The starting design is a 121-residue nanobody set against a DUF4362 domain-containing protein from Paenibacillaceae.

Target: MSDPYGADQAAANGDIVNVHGKMYNLDKWKLFLENLDKGVPNQVRITQYTIEGDPIFYELVYDGAEAITYTYDNSRDGFGSDAGRPSTVCRGIELEKNKELGSHYKLTGCDNETSNTFWFMNLEAEAEEGSQ

Starting nanobody: QVQLVESGGGLVQAGGSLRLSCAASGYTRNIPVMGWFRQAPGKEREGVAAMLIQDGYPLYADSVKGRFTISRDKGKNTVYLQMDSLKPEDTATYYCAAFRRTPSGELESHWGQGTQVTVSS

Modelled complex:
């Protein structure tokens, strides 16, 4: 992984990339969700960029059975505190709807609170002007 | 319990600027999102800008893109809204909101009392 890890490199590496609402490789998210339904092992890295330009990594590894291992990696965030790579094991993913914030994906059945860092909005899947 | 305190509202001429602040205090753990909402008289409350606090990722309503900027303090549960090129239609009560995850994983909203922004033509 390069340093700095720019959005073009992230997209070229096959990451799902979100640069302040601009999405790359979003088809891989749809495939990941399909593979969860089908019991097919798969993994994705979602790379979202802070307003300061630093990458935050959301890594999901599905074993093909009941476990999704989620790693939250903020180790390259120069603005944040408590940098690291905490992880948890979860059982599922749901689309959560909120009248103020719109729709986003959350992890369910998780072993610890690291799951609370997972937030991924699929802006292409919903009307941009009707959501926050 | 989370408490939110807004400041920075006021009266300004069209084309002017204001900076709003929102400080979260009390039990501030597990707040993935903070943001700004506004409500003009006779209208529904609408989202203005929000931020994924852990990540610093900003979201904006289309009506304010390019004019408003949300920001945060490093390591603090404080967010700011810089409002430039203000228009009379930006006149509203502006509310800070924090969205907290309960231990069961549900999302709870917490709201400030609001600060008035009035833009004269």
């Amino acid at each position: 992984m390069s340093d700095p890890y720019g959005a073009d490199q992230a997209a070229a590496n096959g990451d799902i990339v979100n640069v302040h609402g601009k999405m790359y490789n979003l088809d891989k998210w749809k495939l990941f969700l399909e593979n969860l339904d089908k019991g097919v092992p798969n993994q994705v890295r979602i790379t979202q960029y802070t307003i300061e330009g630093d990458p935050i990594f959301y890594e999901l590894v599905y074993d093909g059975a009941e476990a999704i291992t989620y790693t939250y990696d903020n180790s390259r965030d120069g603005f944040g505190s408590d940098a690291g790579r905490p992880s948890t094991v979860c059982r599922g993913i749901e689309l959560e709807k909120n009248k103020e914030l719109g729709s986003h994906y959350k992890l369910t059945g998780c072993d610890n609170e690291t799951s609370n860092t997972f937030w991924f909005m699929n802006l292409e899947a919903e009307a941009e002007e009707g959501s926050q | 319990q989370v408490q939110l305190v807004e400041s920075g509202g006021g009266l300004v001429q069209a084309g002017g600027s204001l900076r709003l602040s929102c400080a979260a205090s009390g039990y501030t753990r597990n707040i993935p999102v903070m943001g700004w909402f506004r409500q003009a008289p006779g209208k529904e409350r609408e989202g203005v800008a929000a931020m994924l606090i852990q990540d610093g990722y900003p979201l904006y309503a289309d009506s304010v893109k390019g004019r408003f900027t949300i920001s945060r303090d490093k390591g603090k549960n404080t967010v700011y809204l810089q409002m430039d090129s203000l228009k009379p239609e930006d006149t509203a009560t502006y509310y800070c909101a924090a969205f907290r995850r309960t231990p069961s994983g549900e999302l709870e909203s917490h709201w400030g009392q609001g600060t008035q922004v009035t833009v004269s033509s």

Residues are numbered sequentially along each chain, not by an antibody scheme. The binder's CDR2 lies across the target's H20, I51, Y58 and Y72. CDR1 rests on target L101 and W119, while CDR3 and nearby framework residues meet the region from target E96 to K106. The structures and outcomes here are all computed predictions, with no binding measured. The starting design serves as the first lead.

With P32S/G56K/R101K, predicted binding to the target is greatly reduced. In the lead, binder P32 rests on target W119, G56 makes a backbone hydrogen bond with target I51, and R101 forms a salt bridge with target E96 and a hydrogen bond with H104. The variant has no reliable pose, and the loss cannot be assigned to any one change.

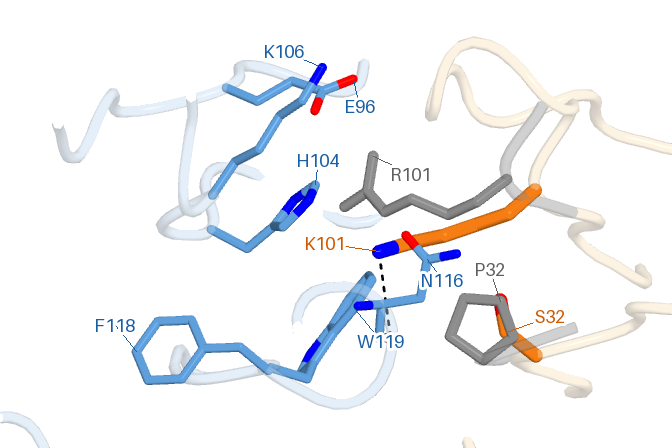
R101K and P32S near target E96, H104 and W119, with old side chains gray, new ones orange and target residues blue. Dashes in these pictures mark polar contacts in a single prediction; a bond that most other predictions lack is treated as absent in the text.

After N30K/L52W/F99N, the binder is expected to bind far more loosely. Binder N30 only grazes the target, but L52 lies against target W119 and F99 against E100 and L101. Crowding by tryptophan or the loss of an aromatic surface could each be costly, though no dependable pose emerges to distinguish them.

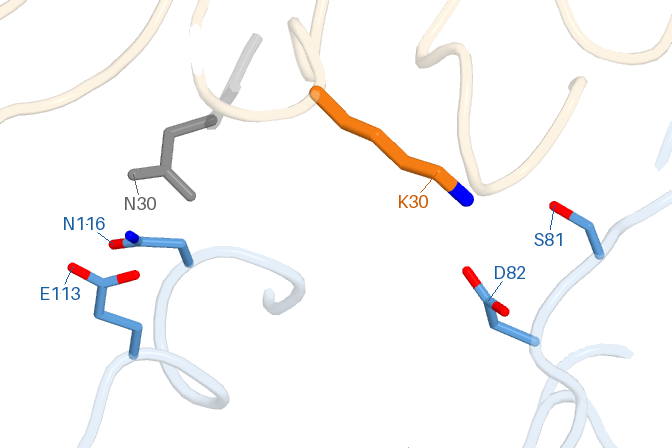
N30K, laid onto the lead's pose, near target E113 and N116.

By the model's reckoning, the Y57S variant is about as good a binder as the current lead. The tyrosine packs against target N18 and H20 and hydrogen-bonds to N18 and the G21 backbone. Serine instead bonds to the backbone of target Y49, and binder D55 loses its hydrogen bond to target Y72. The ring appears dispensable, and the lead stands.

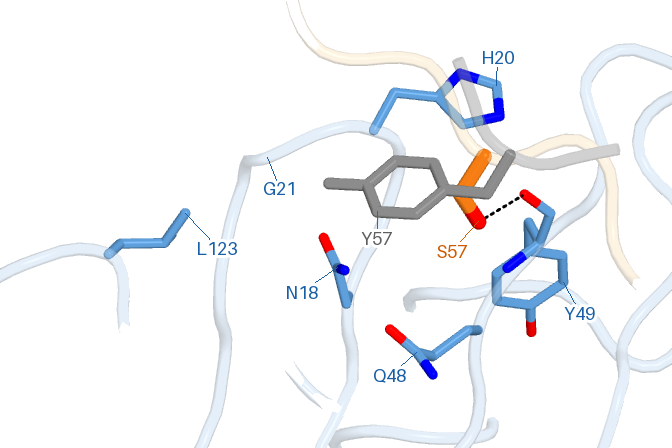
Y57S among target N18, H20, G21 and Y49.

The L107H variant is predicted to bind much worse. This CDR3 leucine sits against target W119, and with histidine the complex cannot be placed with confidence. A polar ring may be poorly suited to a site that accepts an aliphatic side chain.

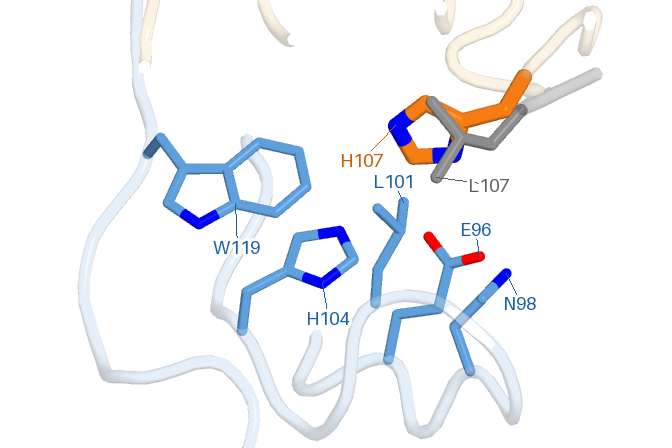
L107H near target L101, H104 and W119.

If L59S were made, binding would be expected to improve. The binder's leucine touches target M121, whereas serine lies against target L123 and hydrogen-bonds to its backbone. In this setting, the new bond seems to repay the lost nonpolar contact. L59S becomes the current lead.

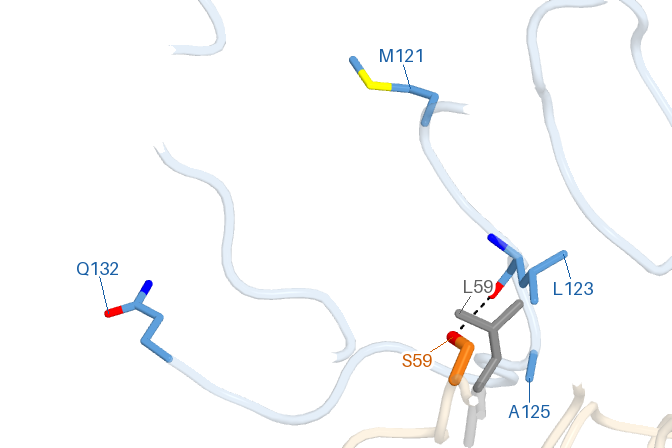
L59S beside target M121 and L123.

In the D55S/S59L/L107Y variant, the modelled association is far weaker than in the current lead. The changes remove the carboxylate that hydrogen-bonds to target Y58 and Y72, undo the new serine, and put a polar aromatic group where leucine meets target E96 and W119. No trustworthy pose results. Since the starting design holds a pose with L59, suspicion falls mainly on the other two changes.

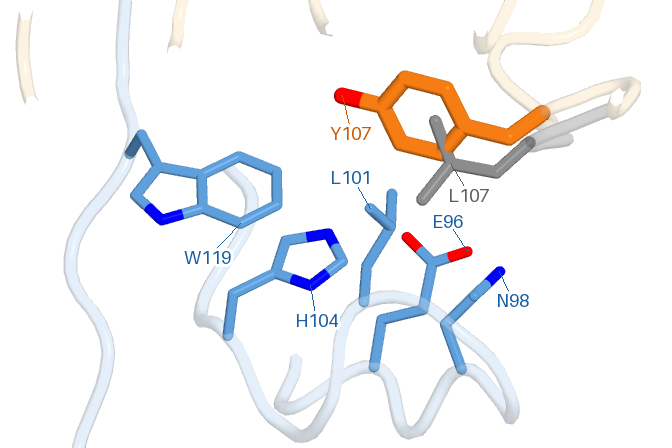
L107Y near target E96, L101 and W119.

With Y57I, computed binding improves. Binder residue 57 gives up its contacts with target N18, H20, G21 and L123 and settles against the strand residues Q48, I56 and Y58. A compact, branched side chain plausibly fits this surface better than tyrosine and covers more of it than serine. The gain comes although binder R72 leaves target F79 and R101 loses its bond to target H104. Y57I is carried forward.

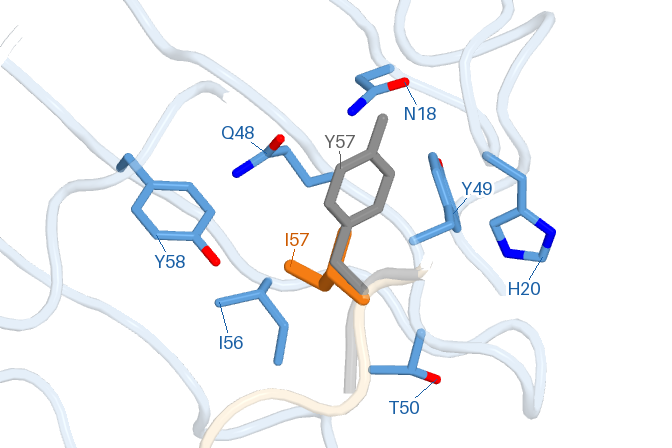
Y57I among target N18, H20, Q48, I56 and Y58.

After P32N/G56R/G105K, the binder is predicted to bind more tightly. Binder N32 rests on target W119 as proline did, and K105, like glycine, scarcely reaches the target. R56 keeps the backbone bond to target I51 and adds salt bridges with E52 and D77, along with packing against I51, E52 and F79. A long cationic side chain suits this acidic loop region and is the likeliest source of the gain, though it is not tested alone. All three changes enter the current lead.

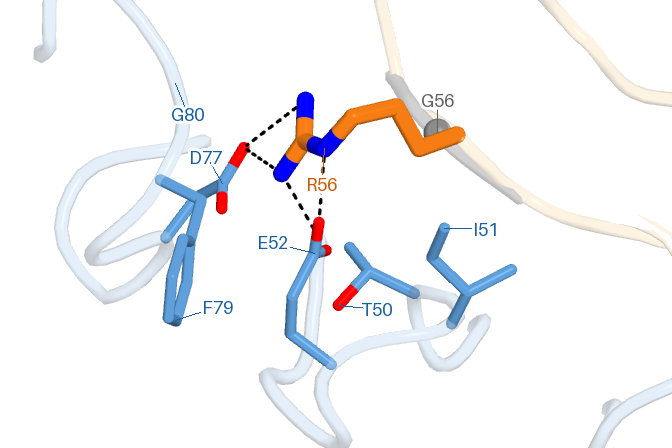
G56R near target I51, E52, D77 and F79.

The model rates the I57W variant a much weaker binder than the current lead. Isoleucine lies against target Q48 and Y58. Tryptophan retains Q48, hydrogen-bonds to Y58 and reaches target W119 and M121, so the contacts alone do not explain the drop. The indole may simply be too bulky for a good fit.

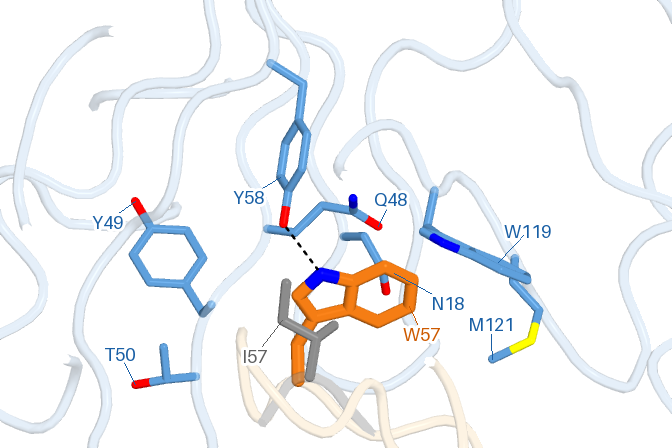
I57W among target Q48, Y58, W119 and M121.

The S59H variant is computed to bind worse. Histidine touches target M121 but gives up serine's packing and backbone bond at L123, and binder V33 loses contact with M121. Binder D62 is no longer close to the like charge of target E124, but that relief is apparently not enough.

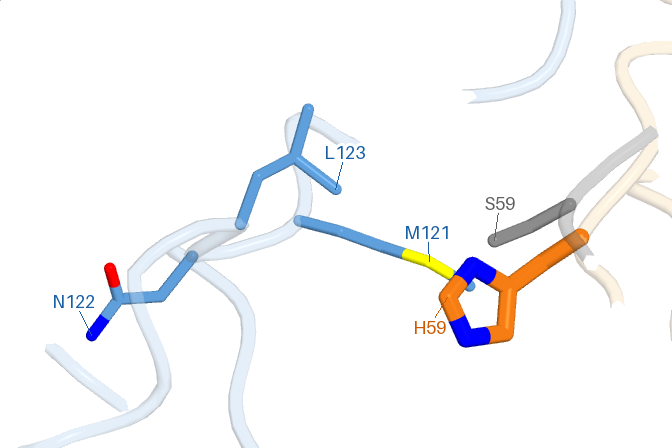
S59H beside target M121 and L123.

If A50I/L52Y/L107V were made, predicted binding would stay about the same. Binder residue 50 shifts from target M121 to L123. Y52 keeps target W119, loses M121 and bonds to the T117 backbone. V107 trades target W119 for E96 and N98, hydrogen-bonding to the latter through its backbone. Elsewhere, binder Y60 gains a backbone bond with target H20, while V33 leaves target L101. Gains and losses seem to cancel, and the lead is kept.

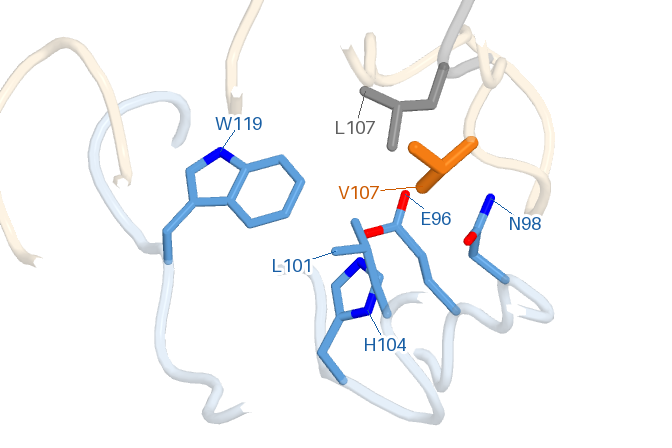
L107V near target E96, N98 and W119.

In the V33Y variant, the predicted hold on the target is weaker than in the current lead. This CDR1 valine nestles among target L101, W119 and M121, and tyrosine loses W119. Binder L52 also leaves target M121, and S59 loses its bond to the L123 backbone, suggesting that the larger ring displaces its neighbors.

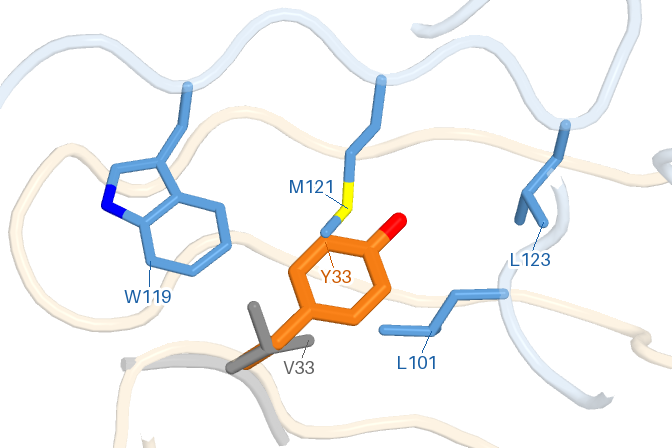
V33Y among target L101, W119 and M121.

With N32R/D55Y/R101E, modelled binding is reduced. Binder R32 stays on target W119 and adds a bond to the N116 backbone. Y55 packs against target Y72 and T117 but lacks aspartate's hydrogen bonds to Y58 and Y72. E101 forfeits the salt bridge with target E96 and makes no stable contact, even with target K106 nearby. Either polar loss could account for the result.

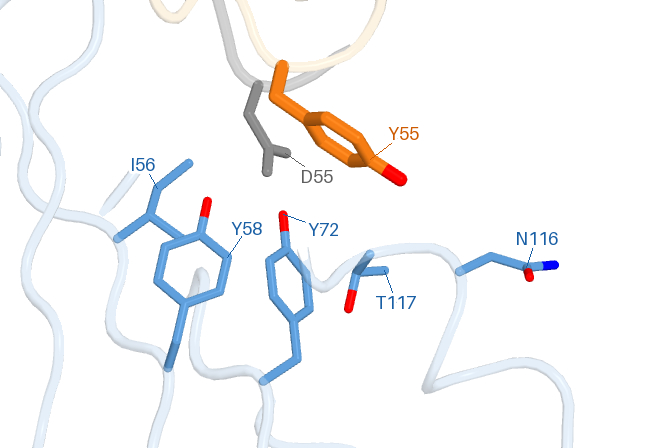
D55Y near target Y58, Y72 and T117.

After S59L, the binder is expected to bind more tightly. Serine's bond to the target L123 backbone goes, but leucine now spans target H20, M121 and L123, where at the start it touched only M121. Binder Y60 gains a backbone bond with target H20, Q54 reaches target T117 and R101 reaches target W119, while some packing against target I51 and M121 is lost. The preference at position 59 has reversed, perhaps because the intervening changes seat CDR2 differently. S59L becomes the current lead.

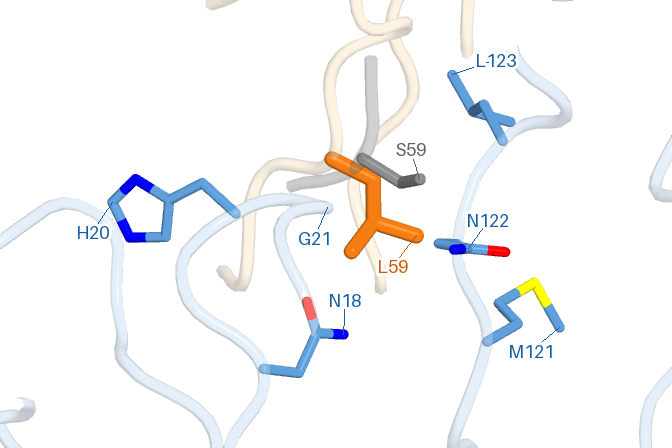
S59L among target H20, M121 and L123.

By the model's estimate, the P58Y variant is a weaker binder than the current lead. Proline packs against target H20 and I51. Tyrosine retains I51 and bonds to H20 through its backbone, but neither it nor binder Y60 now packs against H20. Proline's rigid ring may help hold this stretch in place.

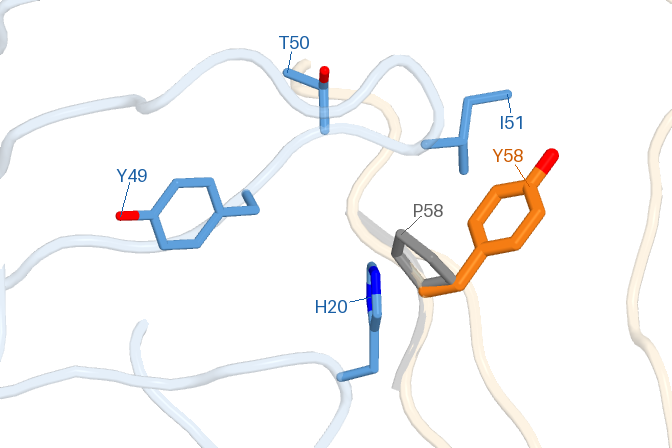
P58Y beside target H20 and I51.

The best design overall is the lead reached with S59L. It differs from the start by P32N/G56R/Y57I/G105K and is predicted to bind far better, with a confidently modelled interface.

Final nanobody: QVQLVESGGGLVQAGGSLRLSCAASGYTRNINVMGWFRQAPGKEREGVAAMLIQDRIPLYADSVKGRFTISRDKGKNTVYLQMDSLKPEDTATYYCAAFRRTPSKELESHWGQGTQVTVSS

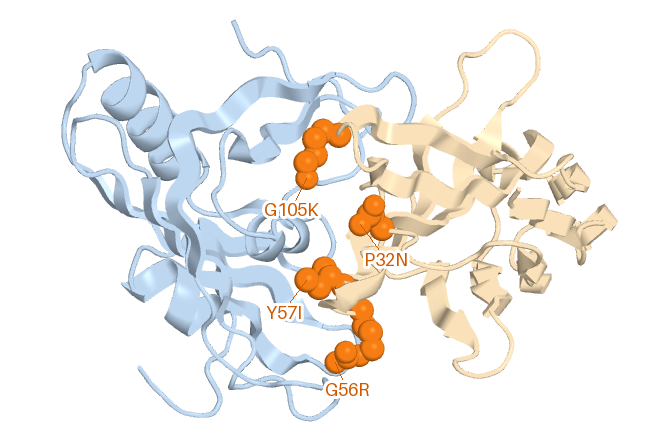
The final complex, with the target pale blue, the binder pale orange and side chains that differ from the start as orange spheres.

Against this target, the predictions favor an interface carried largely by binder positions 55 to 60. Aspartate at 55 accepts hydrogen bonds from target Y58 and Y72, and arginine at 56 pairs with target E52 and D77, although neither is tested in isolation. Position 57 favors a compact hydrophobic side chain against the target strand around Q48, and 58 favors proline against target H20 and I51. Position 59 depends on its surroundings: serine is preferred in the starting background, but leucine in the final one, where binder Y60 also pairs its backbone with target H20.

Outside that stretch, the best design covers the target's nonpolar L101, W119 and M121 with binder V33, L52 and F99, and meets target E96 and E100 with binder R101 and R45. Position 107 appears safest with an aliphatic residue. The single changes most clearly disfavored are tryptophan at 57 and histidine at 107, followed by tyrosine at 33 or 58 and histidine at 59. In each, a new aromatic ring replaces a more compact side chain and lowers predicted binding.